Client: How does a small helical binder cover a surface where greasy side chains sit among polar groups that need hydrogen-bond partners? My target is a BMC domain-containing protein from Ignavibacteriota.

Target sequence: MDFESLGIFETSSVSSLLKALEGMQKQKSIKFVGKQVLGEGISAAFVSGKLGAVNLALTAGAEAISSSNEFRSMHIIPLPHKNLFSIIGIKKN

Starting minibinder, 94 residues: MRKFILEDPEGKKVLITSVVNFILALAYLSGRKNGTDPKFEGTMSKSQRELFKMMRKTDPKKLKLFHIDAEGNVREITLEEGFEYLKEWIEELQ

This is the structural model for those sequences.
Amino acid sequence: MDFESLGIFETSSVSSLLKALEGMQKQKSIKFVGKQVLGEGISAAFVSGKLGAVNLALTAGAEAISSSNEFRSMHIIPLPHKNLFSIIGIKKN
Amino acid sequence: MRKFILEDPEGKKVLITSVVNFILALAYLSGRKNGTDPKFEGTMSKSQRELFKMMRKTDPKKLKLFHIDAEGNVREITLEEGFEYLKEWIEELQ
């Protein structure tokens, strides 16, 4: 019931992050939690959903920007601490 | 812009300068499984590989977390202080 996984997708530019987000959002069962510009051009998107849906979404994001050099990383925290969700979700307002 | 250190009981240190790496560290310190699907492990940056190497070999209860301020002063912080720093960092990146 509360088994939301947190997906993290990191790129070296905001424009590539937004393009990756477009690909990720084809997975209708995930939610966009937040986006951050991390400095030095680095940007990250945070998504939540069931573990399998988050895996598929991150993969789709990577495919959406596969022609660029701007992919940096993607990660899943399967059962994140509630404090992580609340802190990251504050930006979602 | 913000800097943290994760230190193992042998005194080995990993510098944390990205909010993503800090989130991964805090998740681990809170006792939660950090996972990258094996398919994605090749996507880690060098700094993320060093971070995960330390976390995977070390009980989270034996790791120490430090903050480095703008003047270079190093102070050990608790997990709860870490979450507060993360909240501040997230708000700055708005």

Consultant: It has to match both shape and polarity. All structures and binding outcomes here are predictions, with no measurements behind them. Each step makes substitutions in the binder and is compared with the parent sequence, the best design so far.

Client: Binder I23, in helix 1, rests against target F46, while loop residue G35 forms a backbone hydrogen bond with target I76. Could you check whether I23A/G35I gives the target a stronger partner?

Consultant: No, a weaker one is predicted, so the parent stays. A23 only grazes target L84 and I88. I35 meets target I77 but lacks the backbone bond, and binder R32 gains a bond to the target's L79 backbone. Alanine may leave a hydrophobic gap, though the two effects aren't separated.

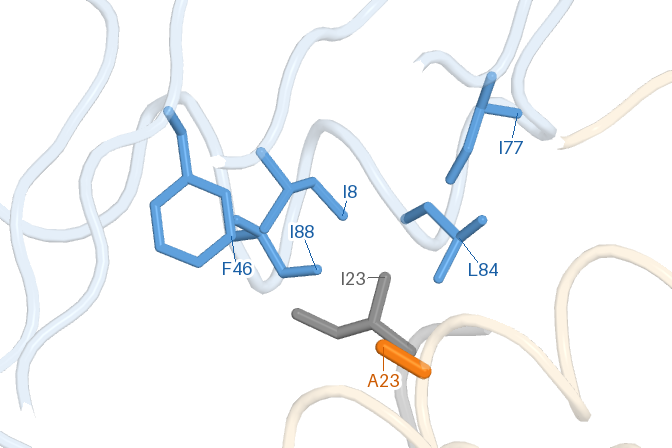
I23A near target F46, L84 and I88, with the old side chain gray, the new one orange and target residues blue. Throughout, dashed lines are the polar contacts of just the one model drawn; the text follows the consensus of the predictions, so the two can differ.

Client: Binder F52, in helix 3, only brushes target H75, and G35 has its bond to target I76. Would G35I/F52L bind less well than the parent sequence?

Consultant: No, it is predicted to bind better, and both substitutions carry forward. I35 keeps the backbone bond and lies against target I76 and P78, while L52 remains marginal. Binder R32 bonds to the target's L79 backbone and binder T36 settles against target H75, though binder L24 leaves target I77. Added loop packing may help, but neither substitution can take sole credit.

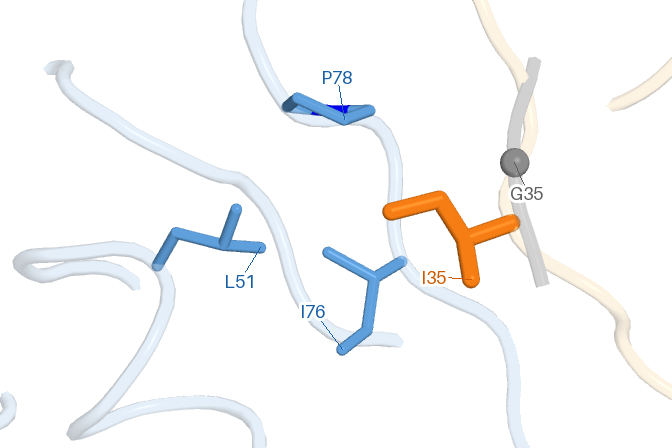
G35I beside target L51, I76 and P78.

Client: Binder I23 now contacts target F46 and I88. True or false: I23T makes a weaker binder.

Consultant: False; predicted binding barely shifts, and the parent stays. T23 contacts target L84 instead, and binder I35 loses its packing against target I76. Threonine, branched like isoleucine, may fill enough of the space.

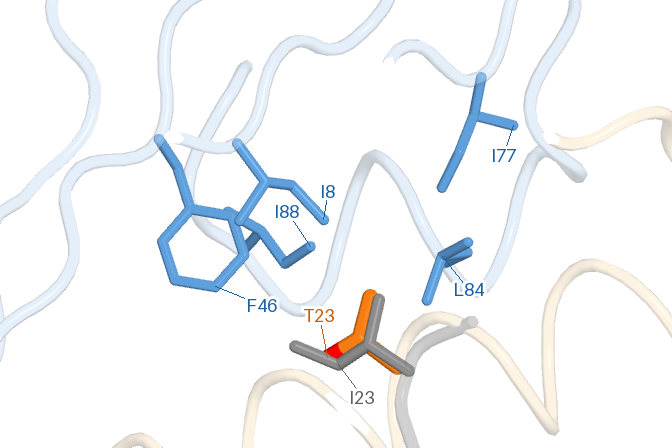
I23T among target F46, L84 and I88.

Client: Binder L24, in helix 1, leans on target H75. Does L24H give the target a stronger partner?

Consultant: No, a far weaker one in the predictions. H24 touches target H75 and even hydrogen-bonds to it, but binder I35 and T36 lose packing against target I76 and H75, respectively. A polar ring here probably unsettles the neighbouring loop, costing more than the bond returns.

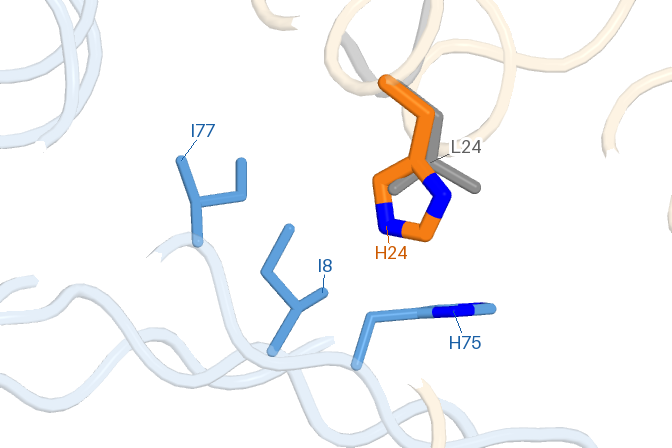
L24H near target I8, H75 and I77.

Client: The binder's terminal Q94 hardly reaches target Q36. Would Q94M bind less well?

Consultant: No, it is expected to bind about as well, so Q94 stays. Methionine lies along target I90, K91 and K92, while binder I35 loses packing against target I76. Contacts between chain ends may be too mobile to add much.

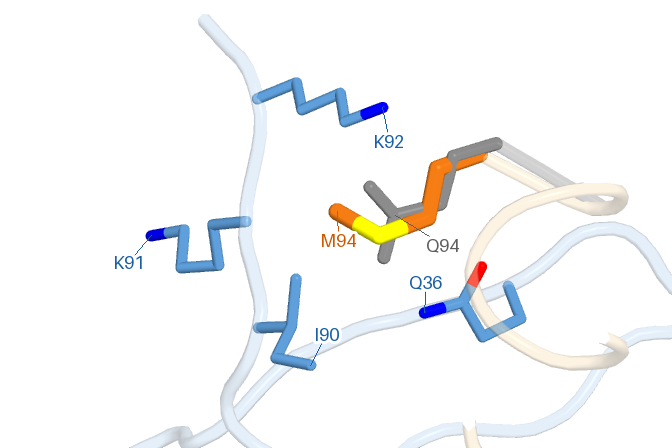
Q94M with target Q36, I90, K91 and K92.

Client: Back to binder L24, against target H75. True or false: L24Y weakens binding.

Consultant: True, predicted binding becomes much weaker. Y24 finds no stable contact, binder I35 loses its backbone bond and packing with target I76, and binder T36 loses its bond to target H75. Together with histidine, this suggests that rigid rings fit poorly where leucine sits.

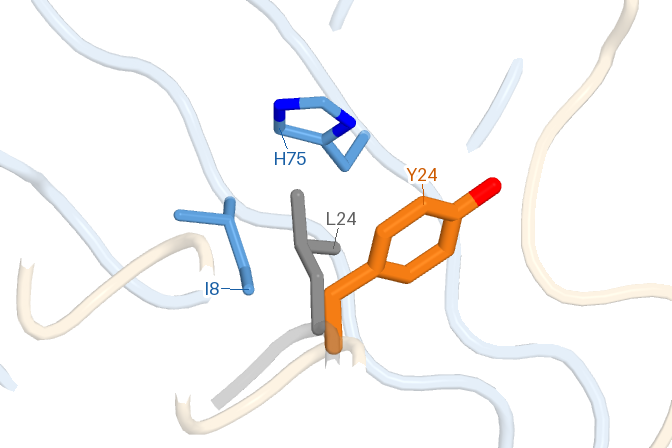
L24Y beside target I8 and H75.

Client: Binder F40, in helix 2, sits against target M74. Could you check whether F40N makes a stronger partner?

Consultant: Yes, a stronger one as modelled, and it becomes the parent sequence. N40 contacts target F71, and binder Q48 gains a hydrogen bond to target E10. Removing the bulky ring may let this region settle into a better polar fit.

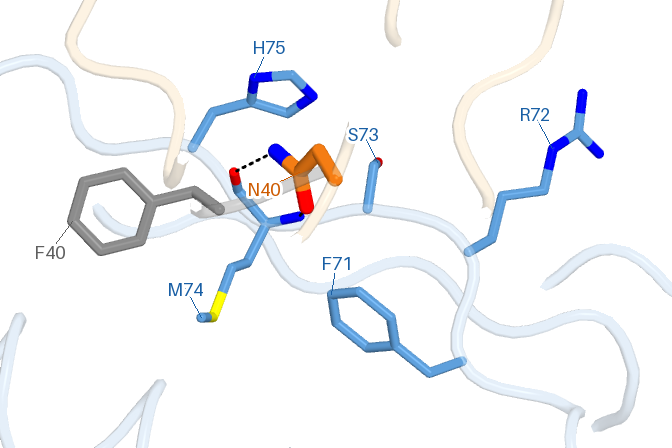
F40N near target F71, S73 and M74, with the old binder laid onto the new pose.

Client: Binder Q48, in helix 3, now hydrogen-bonds to target E10, S73 and H75, and rests against that histidine. Would Q48L bind less well?

Consultant: Yes, less well by prediction. Leucine still touches target H75 but makes none of those bonds, and binder T36 loses its packing there. The target's polar groups are probably left short of partners.

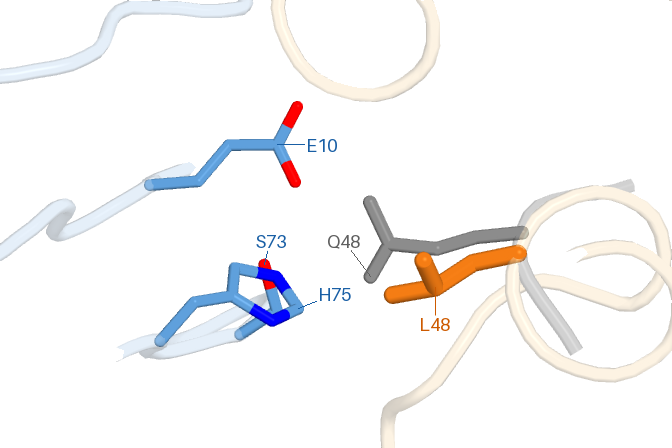
Q48L facing target E10, S73 and H75.

Client: Binder L52 only skims target H75. True or false: L52R makes a weaker binder.

Consultant: True, computed binding weakens, so leucine stays. R52 has no lasting target contact; binder I23 gains target L84, while binder I90 loses target I87. These shifts don't clearly explain the result.

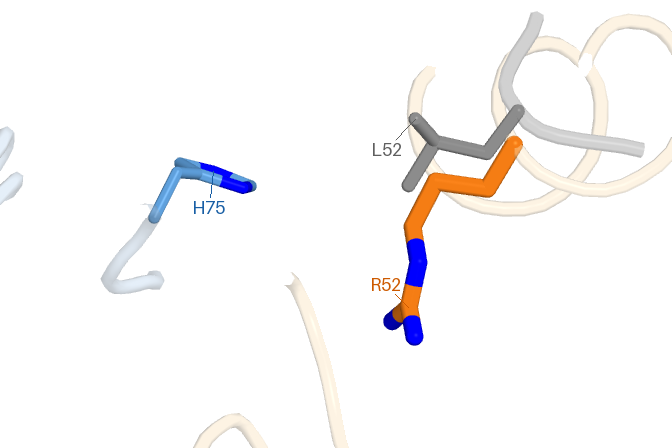
L52R near target H75.

Client: Binder loop residue N34 lightly touches target I76 and I77. Does N34I give the target a stronger partner?

Consultant: Yes, a stronger one is predicted, and N34I joins the parent sequence. I34 makes only glancing contact with target H75, I76 and I77, which explains little. Perhaps its branched, nonpolar side chain steadies the loop.

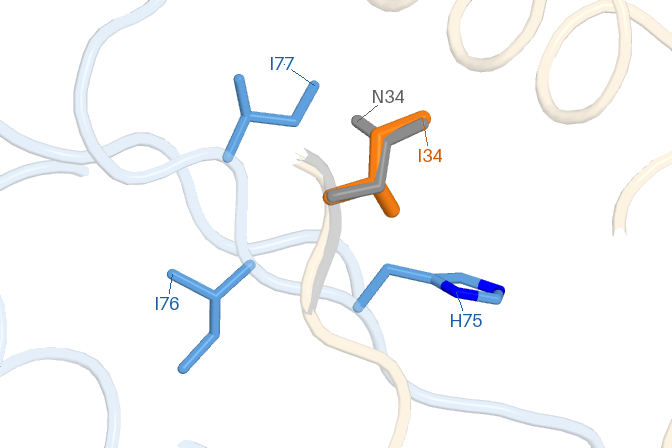
N34I alongside target H75, I76 and I77.

Client: Binder I35 bonds to the target's I76 backbone and touches its P78, while binder Q48 bonds to target E10, S73 and H75. Would I35H/Q48N bind less well?

Consultant: Yes, far less well, according to the predictions. H35 preserves those loop contacts, but N48 bonds only to target H75. The backbone bond with target R72 passes from binder M44 to S45, with M44 now against target S73, and binder T43 loses its hold on target R72. The shorter amide may not span the polar cluster, although histidine could share the blame.

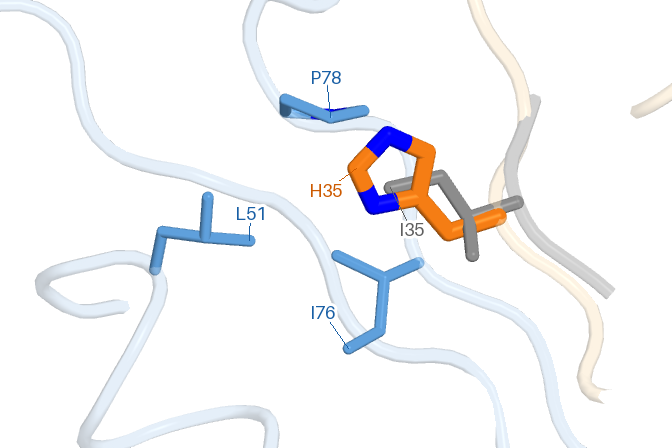
I35H beside target L51, I76 and P78.

Client: Binder K87, in helix 4, lies across target I87 and I90. True or false: K87H weakens binding.

Consultant: False; modelled binding hardly moves, and lysine stays. Histidine touches the same residues, suggesting that either side chain offers enough surface here.

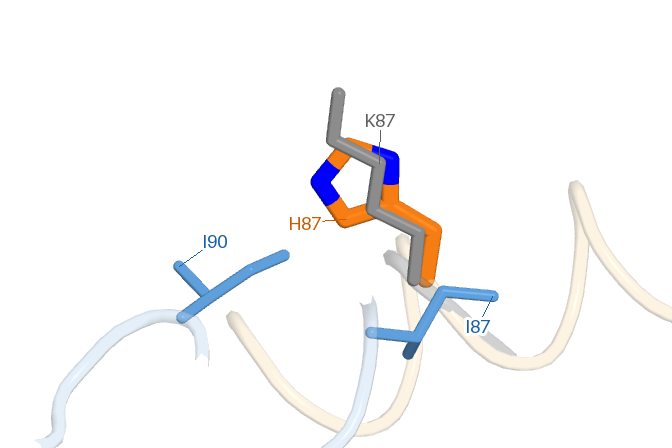
K87H against target I87 and I90.

Client: Binder I23 currently nestles among target F46, L84 and I88. Could you check whether I23V makes a stronger partner?

Consultant: No, an equivalent one is predicted, leaving the parent unchanged. Valine keeps target F46 and L84 but not I88, and binder I90 loses target I87. As with threonine, a smaller branched residue seems sufficient.

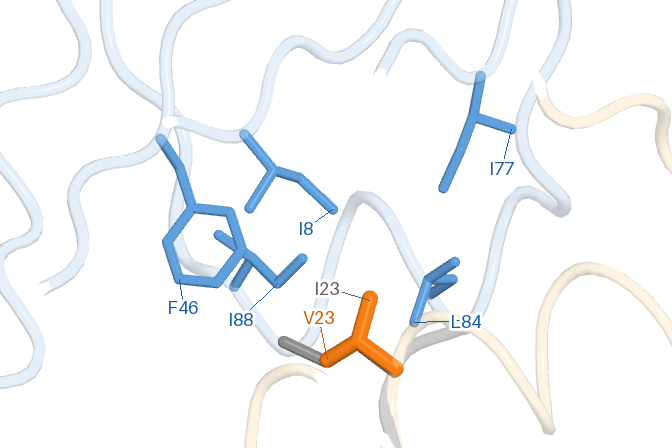
I23V among target F46, L84 and I88.

Client: Binder A27, in helix 1, sits against target I77. Would A27Y bind less well?

Consultant: Yes, it is expected to bind far less well. Tyrosine reaches target I77, P80, H81 and L84 and bonds to that H81's backbone. However, binder S30, R32 and F83 lose packing against target H81, P80 and N83, respectively. The large ring probably wedges apart a snug region.

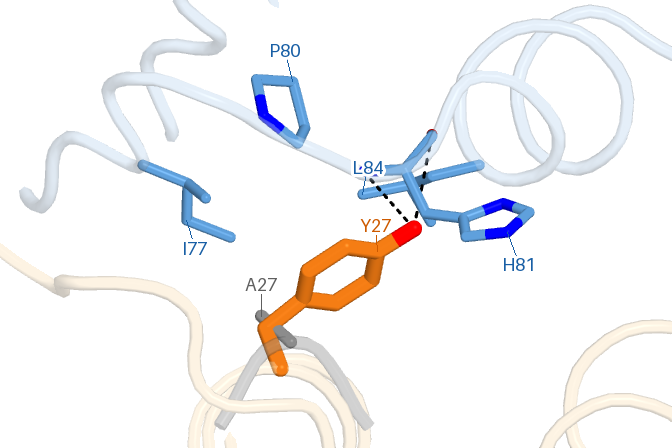
A27Y with target I77, P80, H81 and L84.

Client: Binder I34 just brushes target H75, I76 and I77. True or false: I34Q makes a weaker binder.

Consultant: True, it becomes weaker in the predictions. Q34 grazes target I76, I77 and P78, so the contacts again say little. Both asparagine and glutamine trail isoleucine, which may reflect a preference for branching or nonpolar character.

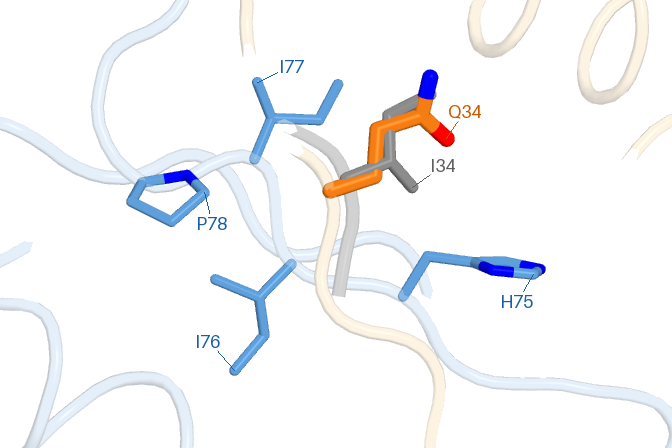
I34Q alongside target H75, I76, I77 and P78.

Client: Binder I34 has those same light contacts, and F83, in helix 4, covers target H81, N83, L84 and I87. Does I34M/F83H give the target a stronger partner?

Consultant: No, a weaker one is predicted. M34 skims target I76, I77 and P78, while H83 retains only target I87. Losing phenylalanine's broad coverage is a plausible cause, but methionine may contribute too.

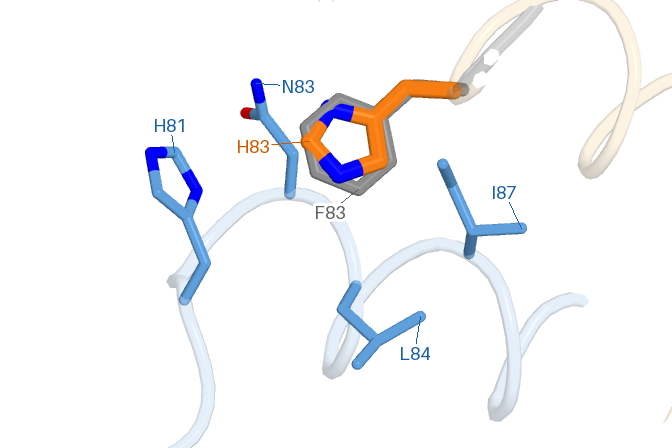
F83H near target H81, N83, L84 and I87.

Client: Which design comes out best overall?

Consultant: The one carrying N34I/G35I/F40N/F52L. It is predicted to bind far better than the start, with a confidently modelled interface.

Its sequence: MRKFILEDPEGKKVLITSVVNFILALAYLSGRKIITDPKNEGTMSKSQRELLKMMRKTDPKKLKLFHIDAEGNVREITLEEGFEYLKEWIEELQ

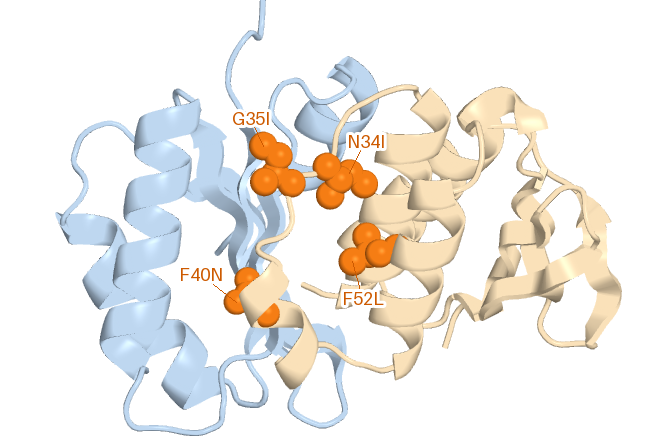
The whole final complex, with the target pale blue, the binder pale orange and side chains that differ from the start as orange spheres.

Client: So what does this target want from a binder?

Consultant: The predictions favor compact, mostly nonpolar side chains on binder helix 1: leucine at 24 against target H75, alanine at 27 against target I77, and isoleucine, valine or threonine at 23 near target L84. On helix 4, they favor keeping F83 across the target's H81 to I87 stretch, while binder position 87 accepts lysine or histidine.

In the binder loop, they favor isoleucine at 34, with I35 bonded through its backbone to target I76 and T36 bonded to target H75. Binder Q48 appears to supply the reach and polarity for target E10, S73 and H75, helped by asparagine rather than phenylalanine at binder position 40.

They argue against rings at binder positions 24 and 27, amides at 34, leucine at 48 and arginine at 52. Above all, they discourage buying a new contact at the cost of the neighbouring packing and hydrogen bonds.